# Changes to a minibinder against a Streptomyces DUF6082 family protein

The target was a DUF6082 family protein from Streptomyces.

Target sequence: MKTSLAVLGLVAVGAVQIAQKERHQRQTTEIAVARIHQDWLTHLTTHPNLAVLWAPKDLDAQQYVELLNANQQISSLGLRHRLGLARGQRLSYLATYLMGREHCRRYWQRFGAFREEEALGEKSREHFHEVMNDAYMAQQERKPADA

Starting binder sequence: MSKEKLKEMAKKIAKMSEDQLIKFLEKHGPKNMPLFMMAKQEGKKEGIIPKSVKSPFDEGMQLEGASEENIEKLLSDEEYLDKFMKALDETLEN

A model of the two together, with the target as the first chain:
Amino acid sequence: MKTSLAVLGLVAVGAVQIAQKERHQRQTTEIAVARIHQDWLTHLTTHPNLAVLWAPKDLDAQQYVELLNANQQISSLGLRHRLGLARGQRLSYLATYLMGREHCRRYWQRFGAFREEEALGEKSREHFHEVMNDAYMAQQERKPADA
Amino acid sequence: MSKEKLKEMAKKIAKMSEDQLIKFLEKHGPKNMPLFMMAKQEGKKEGIIPKSVKSPFDEGMQLEGASEENIEKLLSDEEYLDKFMKALDETLEN
Repeated sequence: MKTSLAVLGLVAVGAVQIAQKERHQRQTTEIAVARIHQDWLTHLTTHPNLAVLWAPKDLDAQQYVELLNANQQISSLGLRHRLGLARGQRLSYLATYLMGREHCRRYWQRFGAFREEEALGEKSREHFHEVMNDAYMAQQERKPADA
Repeated sequence: MSKEKLKEMAKKIAKMSEDQLIKFLEKHGPKNMPLFMMAKQEGKKEGIIPKSVKSPFDEGMQLEGASEENIEKLLSDEEYLDKFMKALDETLEN
């Protein structure tokens, strides 16, 4: 029994449509999860009495809020990268810009290794982490006294 | 006591699909994110949720700062725990 070229063409179009639907669903899921995460971080940063409850013992509430703000900015860039909106030199530029901020460097010093573990097994997240970590290391060479 | 309720919450969370988890957190977060994360952490500790399972909801979460005293205060509010439990049940039914 022979499958005609017309039937193979219809199967190929159907496979492309399924792949596009799955990509859109993954992007929709990514955006929804990121919104939930950003809403939580915003809730903490706008409620100092709650931030005090969650702040590590070595940080006061204002120091913790600064790390939450860095988390929001770094996570927002990570989402843009996963959605294809920040790649290559643009991603490197934006990562360098963020790591030029002290709050982002302090966040990365404290939680960069944790985020590396979160990224393992997913190439896009691993690449984002590599770019952020390279930017962090480059800034540390310029400002070693910040530690 | 309250750890038993956290285990029960973890069992319900483990039954949810990704879509149900998103709907639950969109409706009931951010106010309930601390309790959600504590129930999930207890579920991983007790083997109800596999420790090796990565979740998109784990990324950038920072529970390591919360003091035991503040956690115990949160878990002592039985009315709050019961409301959260009802919200989990409602999500599982839809």

All structures and binding effects described here were computed rather than measured.

## Candidate 1: F57L

Binder loop residue F57 rested against target V33. With F57L made, predicted binding was comparable, and the starting sequence remained the working design. Leucine still reached V33, although binder I22 lost target A32, suggesting that this contact did not require an aromatic ring.

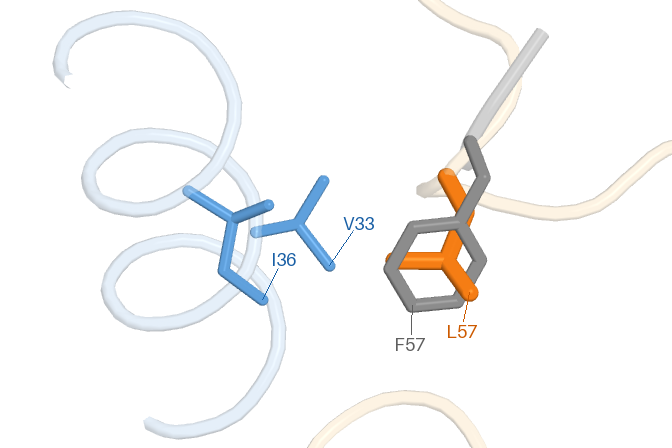
F57L, with the old side chain gray, the new one orange, and target V33 and I36 blue. Here and below, any dashes link polar atoms that lie close in one sampled model; the text follows the consensus of the predictions, so the two can differ.

## Candidate 2: L21K

L21, in binder helix 2, had no consistent target contact. Carrying L21K, the binder formed a stronger predicted interaction and became the working design. Lysine made no lasting contact either, but binder M33 gained target I36, and binder P56 gained target T29 and E30. The benefit was presumably indirect.

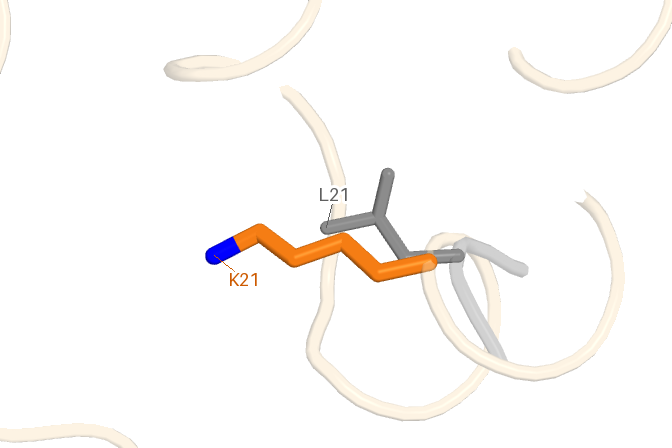
L21K, with no target residue near enough to draw.

## Candidate 3: D58E

Binder loop residue D58 only grazed target E118. With D58E, modelled binding weakened, and the change was dropped. Glutamate was just as marginal, while backbone-directed hydrogen bonds from binder K54 to target L120 and binder S67 to target W54 disappeared. The longer side chain may have disturbed the loop.

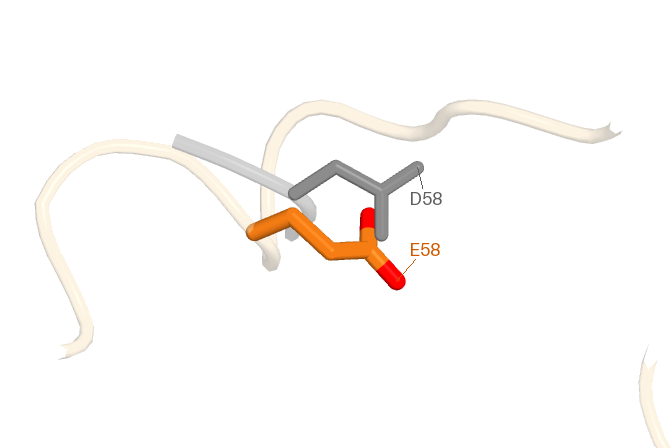
D58E, with no target residue within drawing range.

## Candidate 4: S67I

Binder loop residue S67 lay against target W54, their backbones hydrogen-bonded. Swapping in S67I gave a weaker predicted binder, which was set aside. Isoleucine still touched W54 but lost the bond, possibly because its branching constrained the backbone. New contacts from binder Q62 to target N71 and Y107 did not compensate.

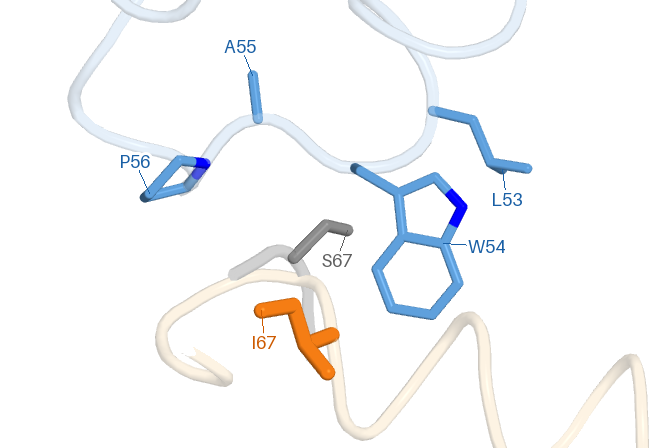
S67I beside target L53, W54, A55 and P56.

## Candidate 5: E64A

Binder loop residue E64 leaned on target F111. Once E64A was introduced, the binder was predicted to bind more tightly, and the change joined L21K in the working design. The binder repositioned, and the A64 backbone hydrogen-bonded to target W40 and W54. Binder K54, G65 and N70 also gained hydrogen bonds, though P56 and G60 lost contacts. A small, uncharged side chain probably let the loop backbone approach the tryptophans.

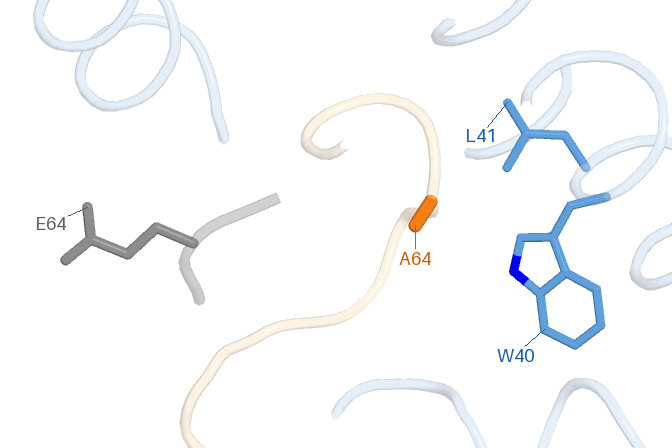
E64A near target W40 and L41, with the old binder superimposed on the new pose.

## Candidate 6: L74F

L74, in binder helix 4, touched target W54. After L74F, the binder was expected to hold on about as tightly as the working design, which stayed unchanged. Phenylalanine kept the contact, and binder K73 gained hydrogen bonds to the target backbone at L53 and W54. Losses at binder K54, G65 and A66 may have offset these.

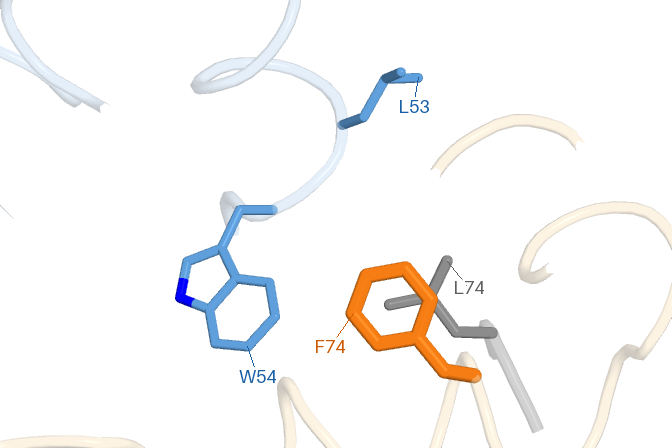
L74F beside target L53 and W54.

## Candidate 7: E26S and A64S

E26, in binder helix 2, rested on target I36, while the binder's A64 backbone bonded to target W40 and W54. With E26S and A64S made, predicted binding was far poorer, and neither was kept. In a shifted pose, S26 only brushed I36, and S64 traded its tryptophan bonds for a glancing contact with target F111. The other hydrogen bonds gained with E64A also vanished. That reversal probably mattered, but neither change was tested alone.

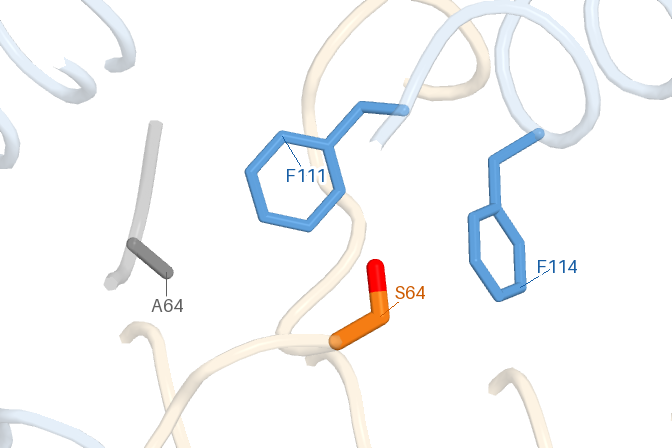
A64S near target F111 and F114, with the old binder superimposed on the new pose.

## Candidate 8: G65F

The backbone of binder loop residue G65 hydrogen-bonded to target Y64. Carrying G65F, the binder formed a weaker modelled interaction than the working design, so glycine stayed. The new ring reached target W40, but the Y64 bond was lost, as were contacts from binder K54 and A66. The loop may have depended on glycine's flexibility.

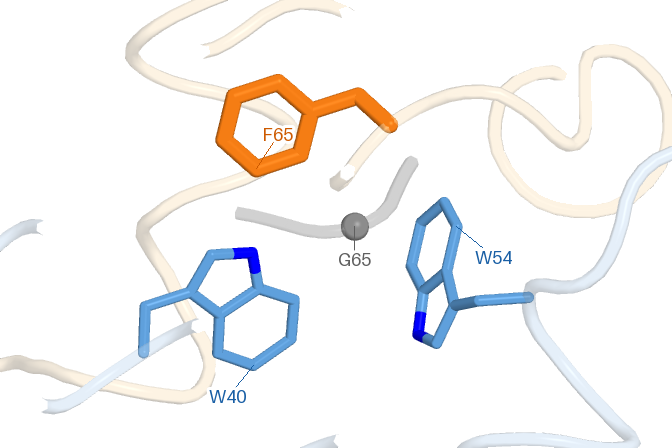
G65F near target W40 and W54, with the old binder superimposed on the new pose.

## Candidate 9: K73Y

K73, in binder helix 4, lay against target K57. With K73Y, predicted binding weakened sharply, and the change was discarded. Tyrosine found no stable partner, the binder moved, and its K54, G65 and N70 lost hydrogen bonds. The rigid ring may have fitted this arrangement less well than flexible lysine.

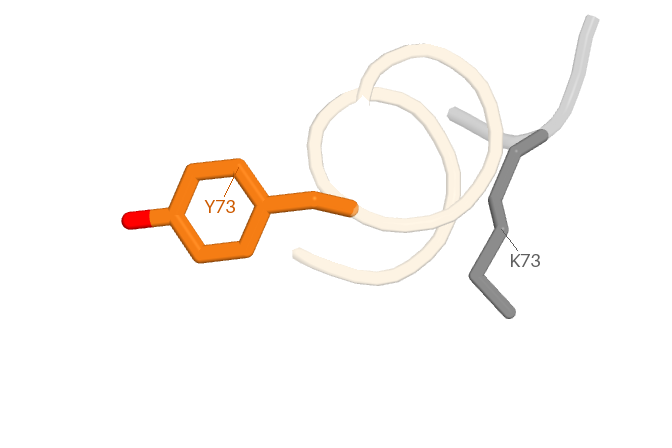
K73Y, with the old binder superimposed on the new pose and no target residue near enough to draw.

## Candidate 10: E18L and L74F

E18, in binder helix 2, grazed target T29, and binder L74 touched target W54. Swapping in E18L and L74F gave a stronger predicted binder, which became the working design. L18 settled against T29 and F74 against W54, while binder M38 gained target W54 and binder L63 gained target Y107. Since L74F alone had been neutral, the gain apparently required E18L, by itself or with F74. Leucine plausibly suited the threonine's methyl group better than glutamate did.

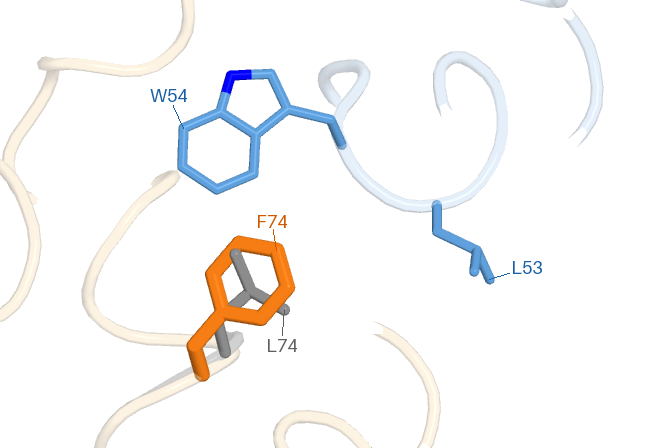
L74F with target L53 and W54.

## Candidate 11: Y80T

Y80, in binder helix 5, sat against target L53 and hydrogen-bonded to its backbone. Once Y80T was introduced, the binder was predicted to bind more loosely, so tyrosine stayed. Both contacts disappeared and the pose shifted, with binder L63 losing target Y107 and F111. Threonine was probably too short to reach.

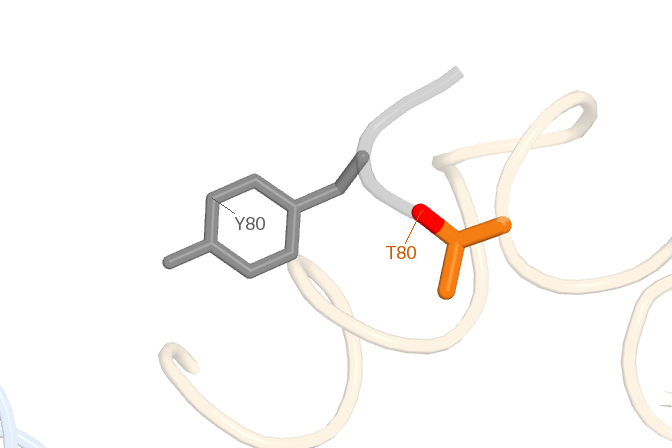
Y80T, with the old binder superimposed on the new pose and no target residue within drawing range.

## Candidate 12: K54M and N70D

Binder loop residue K54 hydrogen-bonded to the target backbone at E117, E118 and L120, and N70 in binder helix 4 did so at W54. After K54M and N70D, the binder was expected to hold on more loosely, and both were dropped. In the altered pose, M54 had no lasting contact, D70 only skimmed target L53, and binder E59 lost target R82. Both changes removed side-chain hydrogen-bond donors, a plausible cause, but their effects could not be separated.

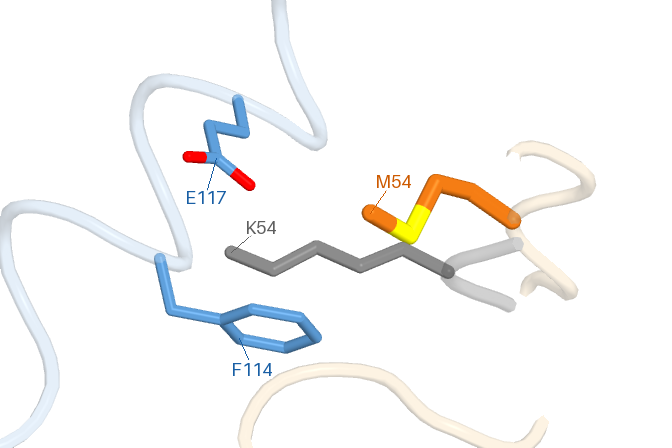
K54M near target F114 and E117, with the old binder superimposed on the new pose.

## Candidate 13: K83A

K83, in binder helix 5, leaned on target L53. With K83A made, computed binding was poorer, and lysine was retained. Alanine fell short of the target, the binder shifted, and its Y80 also lost L53. Lysine's long hydrocarbon stem probably helped seat this helix.

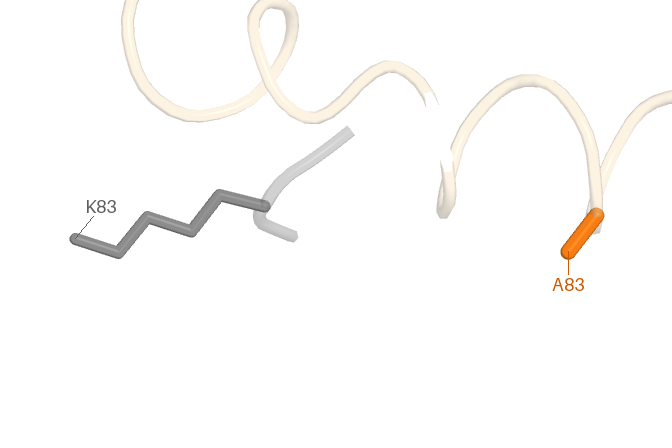
K83A, with the old binder superimposed on the new pose and no target residue close enough to show.

## Candidate 14: F84Y

F84, in binder helix 5, nestled among target L50, L53 and W54. Carrying F84Y, the binder formed a weaker predicted interaction and was set aside. Tyrosine kept those contacts and added a hydrogen bond to W54, so local contacts did not explain the result. Farther away, binder K54, E59 and L63 lost target L120, R82 and Y107, respectively.

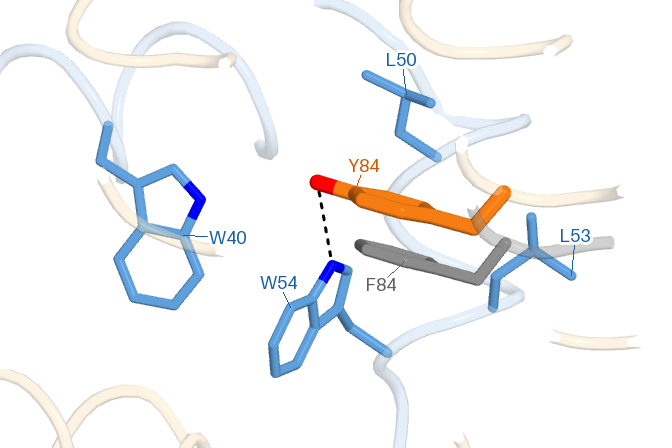
F84Y among target W40, L50, L53 and W54.

## Candidate 15: Y80Q

Binder Y80 held target L53 through packing and a hydrogen bond to its backbone. With Y80Q, modelled binding weakened, and the working design stood. Glutamine made no consistent contact, and the binder moved. As with threonine, a polar group apparently could not replace tyrosine's reach and ring surface.

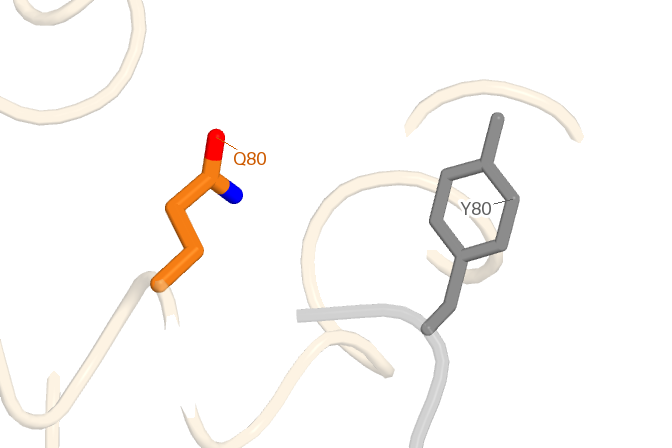
Y80Q, with the old binder superimposed on the new pose and no target residue near enough to draw.

## Candidate 16: F57R

Binder F57 still rested against target V33. Swapping in F57R gave a far weaker predicted binder, which was discarded. In a shifted pose, arginine left V33, touched target H37 and formed a salt bridge with target E118, but lay close to target R82 and R125. Charge repulsion and lost hydrophobic packing probably outweighed the bridge.

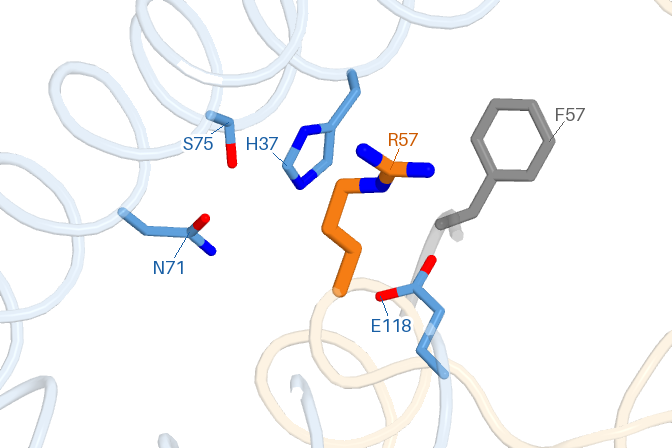
F57R near target H37, N71, S75 and E118, with the old binder superimposed on the new pose.

## Candidate 17: E59L

Binder loop residue E59 formed salt bridges with target R82, R115 and R125. Once E59L was introduced, the binder was predicted to bind far more loosely, so glutamate stayed. The variant could not be placed reliably on the target, leaving its contacts unknown. Leucine could not balance the arginines' charge, which likely removed a central anchor.

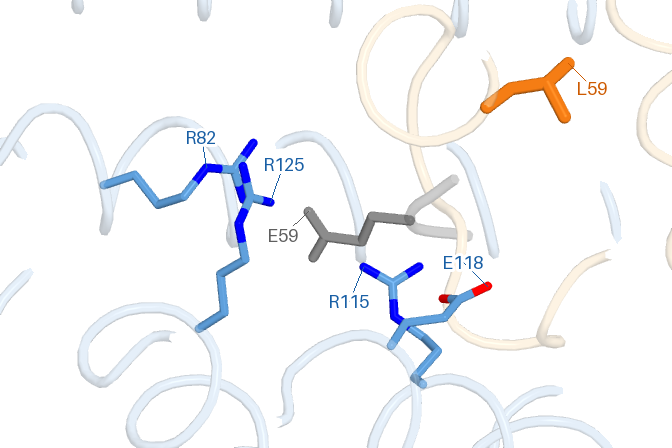
E59L near target R82, R115, E118 and R125, with the variant superimposed on the earlier design's pose.

## Candidate 18: F57A

F57A removed the binder ring that lay on target V33. After this change, the binder was expected to hold on far more loosely than the working design, and it was not kept. Alanine had no steady partner, the pose shifted, and binder M37, K54 and L63 lost contacts. Together with the leucine and arginine results, this suggested a need for nonpolar bulk.

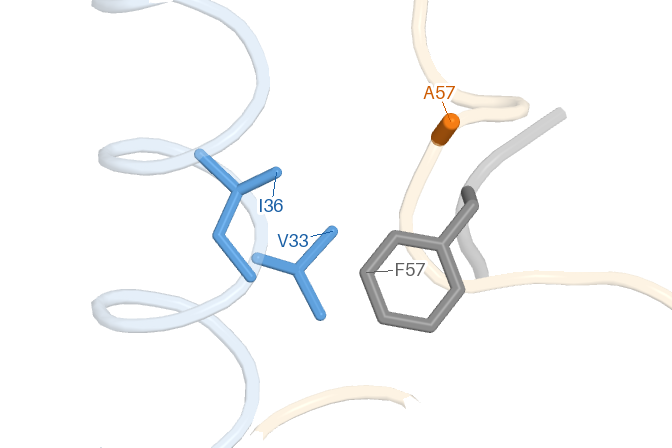
F57A beside target V33 and I36.

## The design with E18L, L21K, E64A and L74F

The best design overall carried these four changes. Its predicted binding was far better than that of the start, and its interface was modelled with confidence.

Final binder sequence: MSKEKLKEMAKKIAKMSLDQKIKFLEKHGPKNMPLFMMAKQEGKKEGIIPKSVKSPFDEGMQLAGASEENIEKFLSDEEYLDKFMKALDETLEN

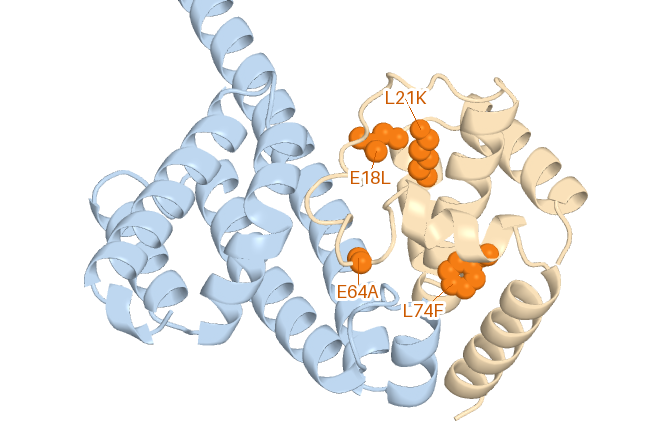
The final complex, with the target pale blue, the binder pale orange and side chains that differ from the start as orange spheres.

## What the predictions favored

In the binder's loop, the predictions favored glutamate at 59 facing target R82, R115 and R125, and a bulky nonpolar residue, phenylalanine or leucine, at 57 against target V33. They also favored alanine at 64, whose backbone bonded to target W40 and W54, along with binder D58, G65 and S67. The binder's hydrogen-bond donors K54 and N70 were preferred too, though tested only as a pair.

On the binder's helices, K73, Y80, K83 and F84 were favored against the target patch around L53 and W54, while 74 accepted leucine or phenylalanine. Binder helices 2 and 3 laid mostly nonpolar side chains along target T29 to H43. Leucine at 18 helped in the presence of F74, and lysine was preferred at 21, away from direct contact.

The predictions disfavored losing the charge at binder 59, bringing a positive charge near the target's arginines, adding bulk at binder 65 or 67, and shortening binder 57, 80 or 83. An added salt bridge or hydrogen bond did not by itself improve predicted binding, as F57R and F84Y showed.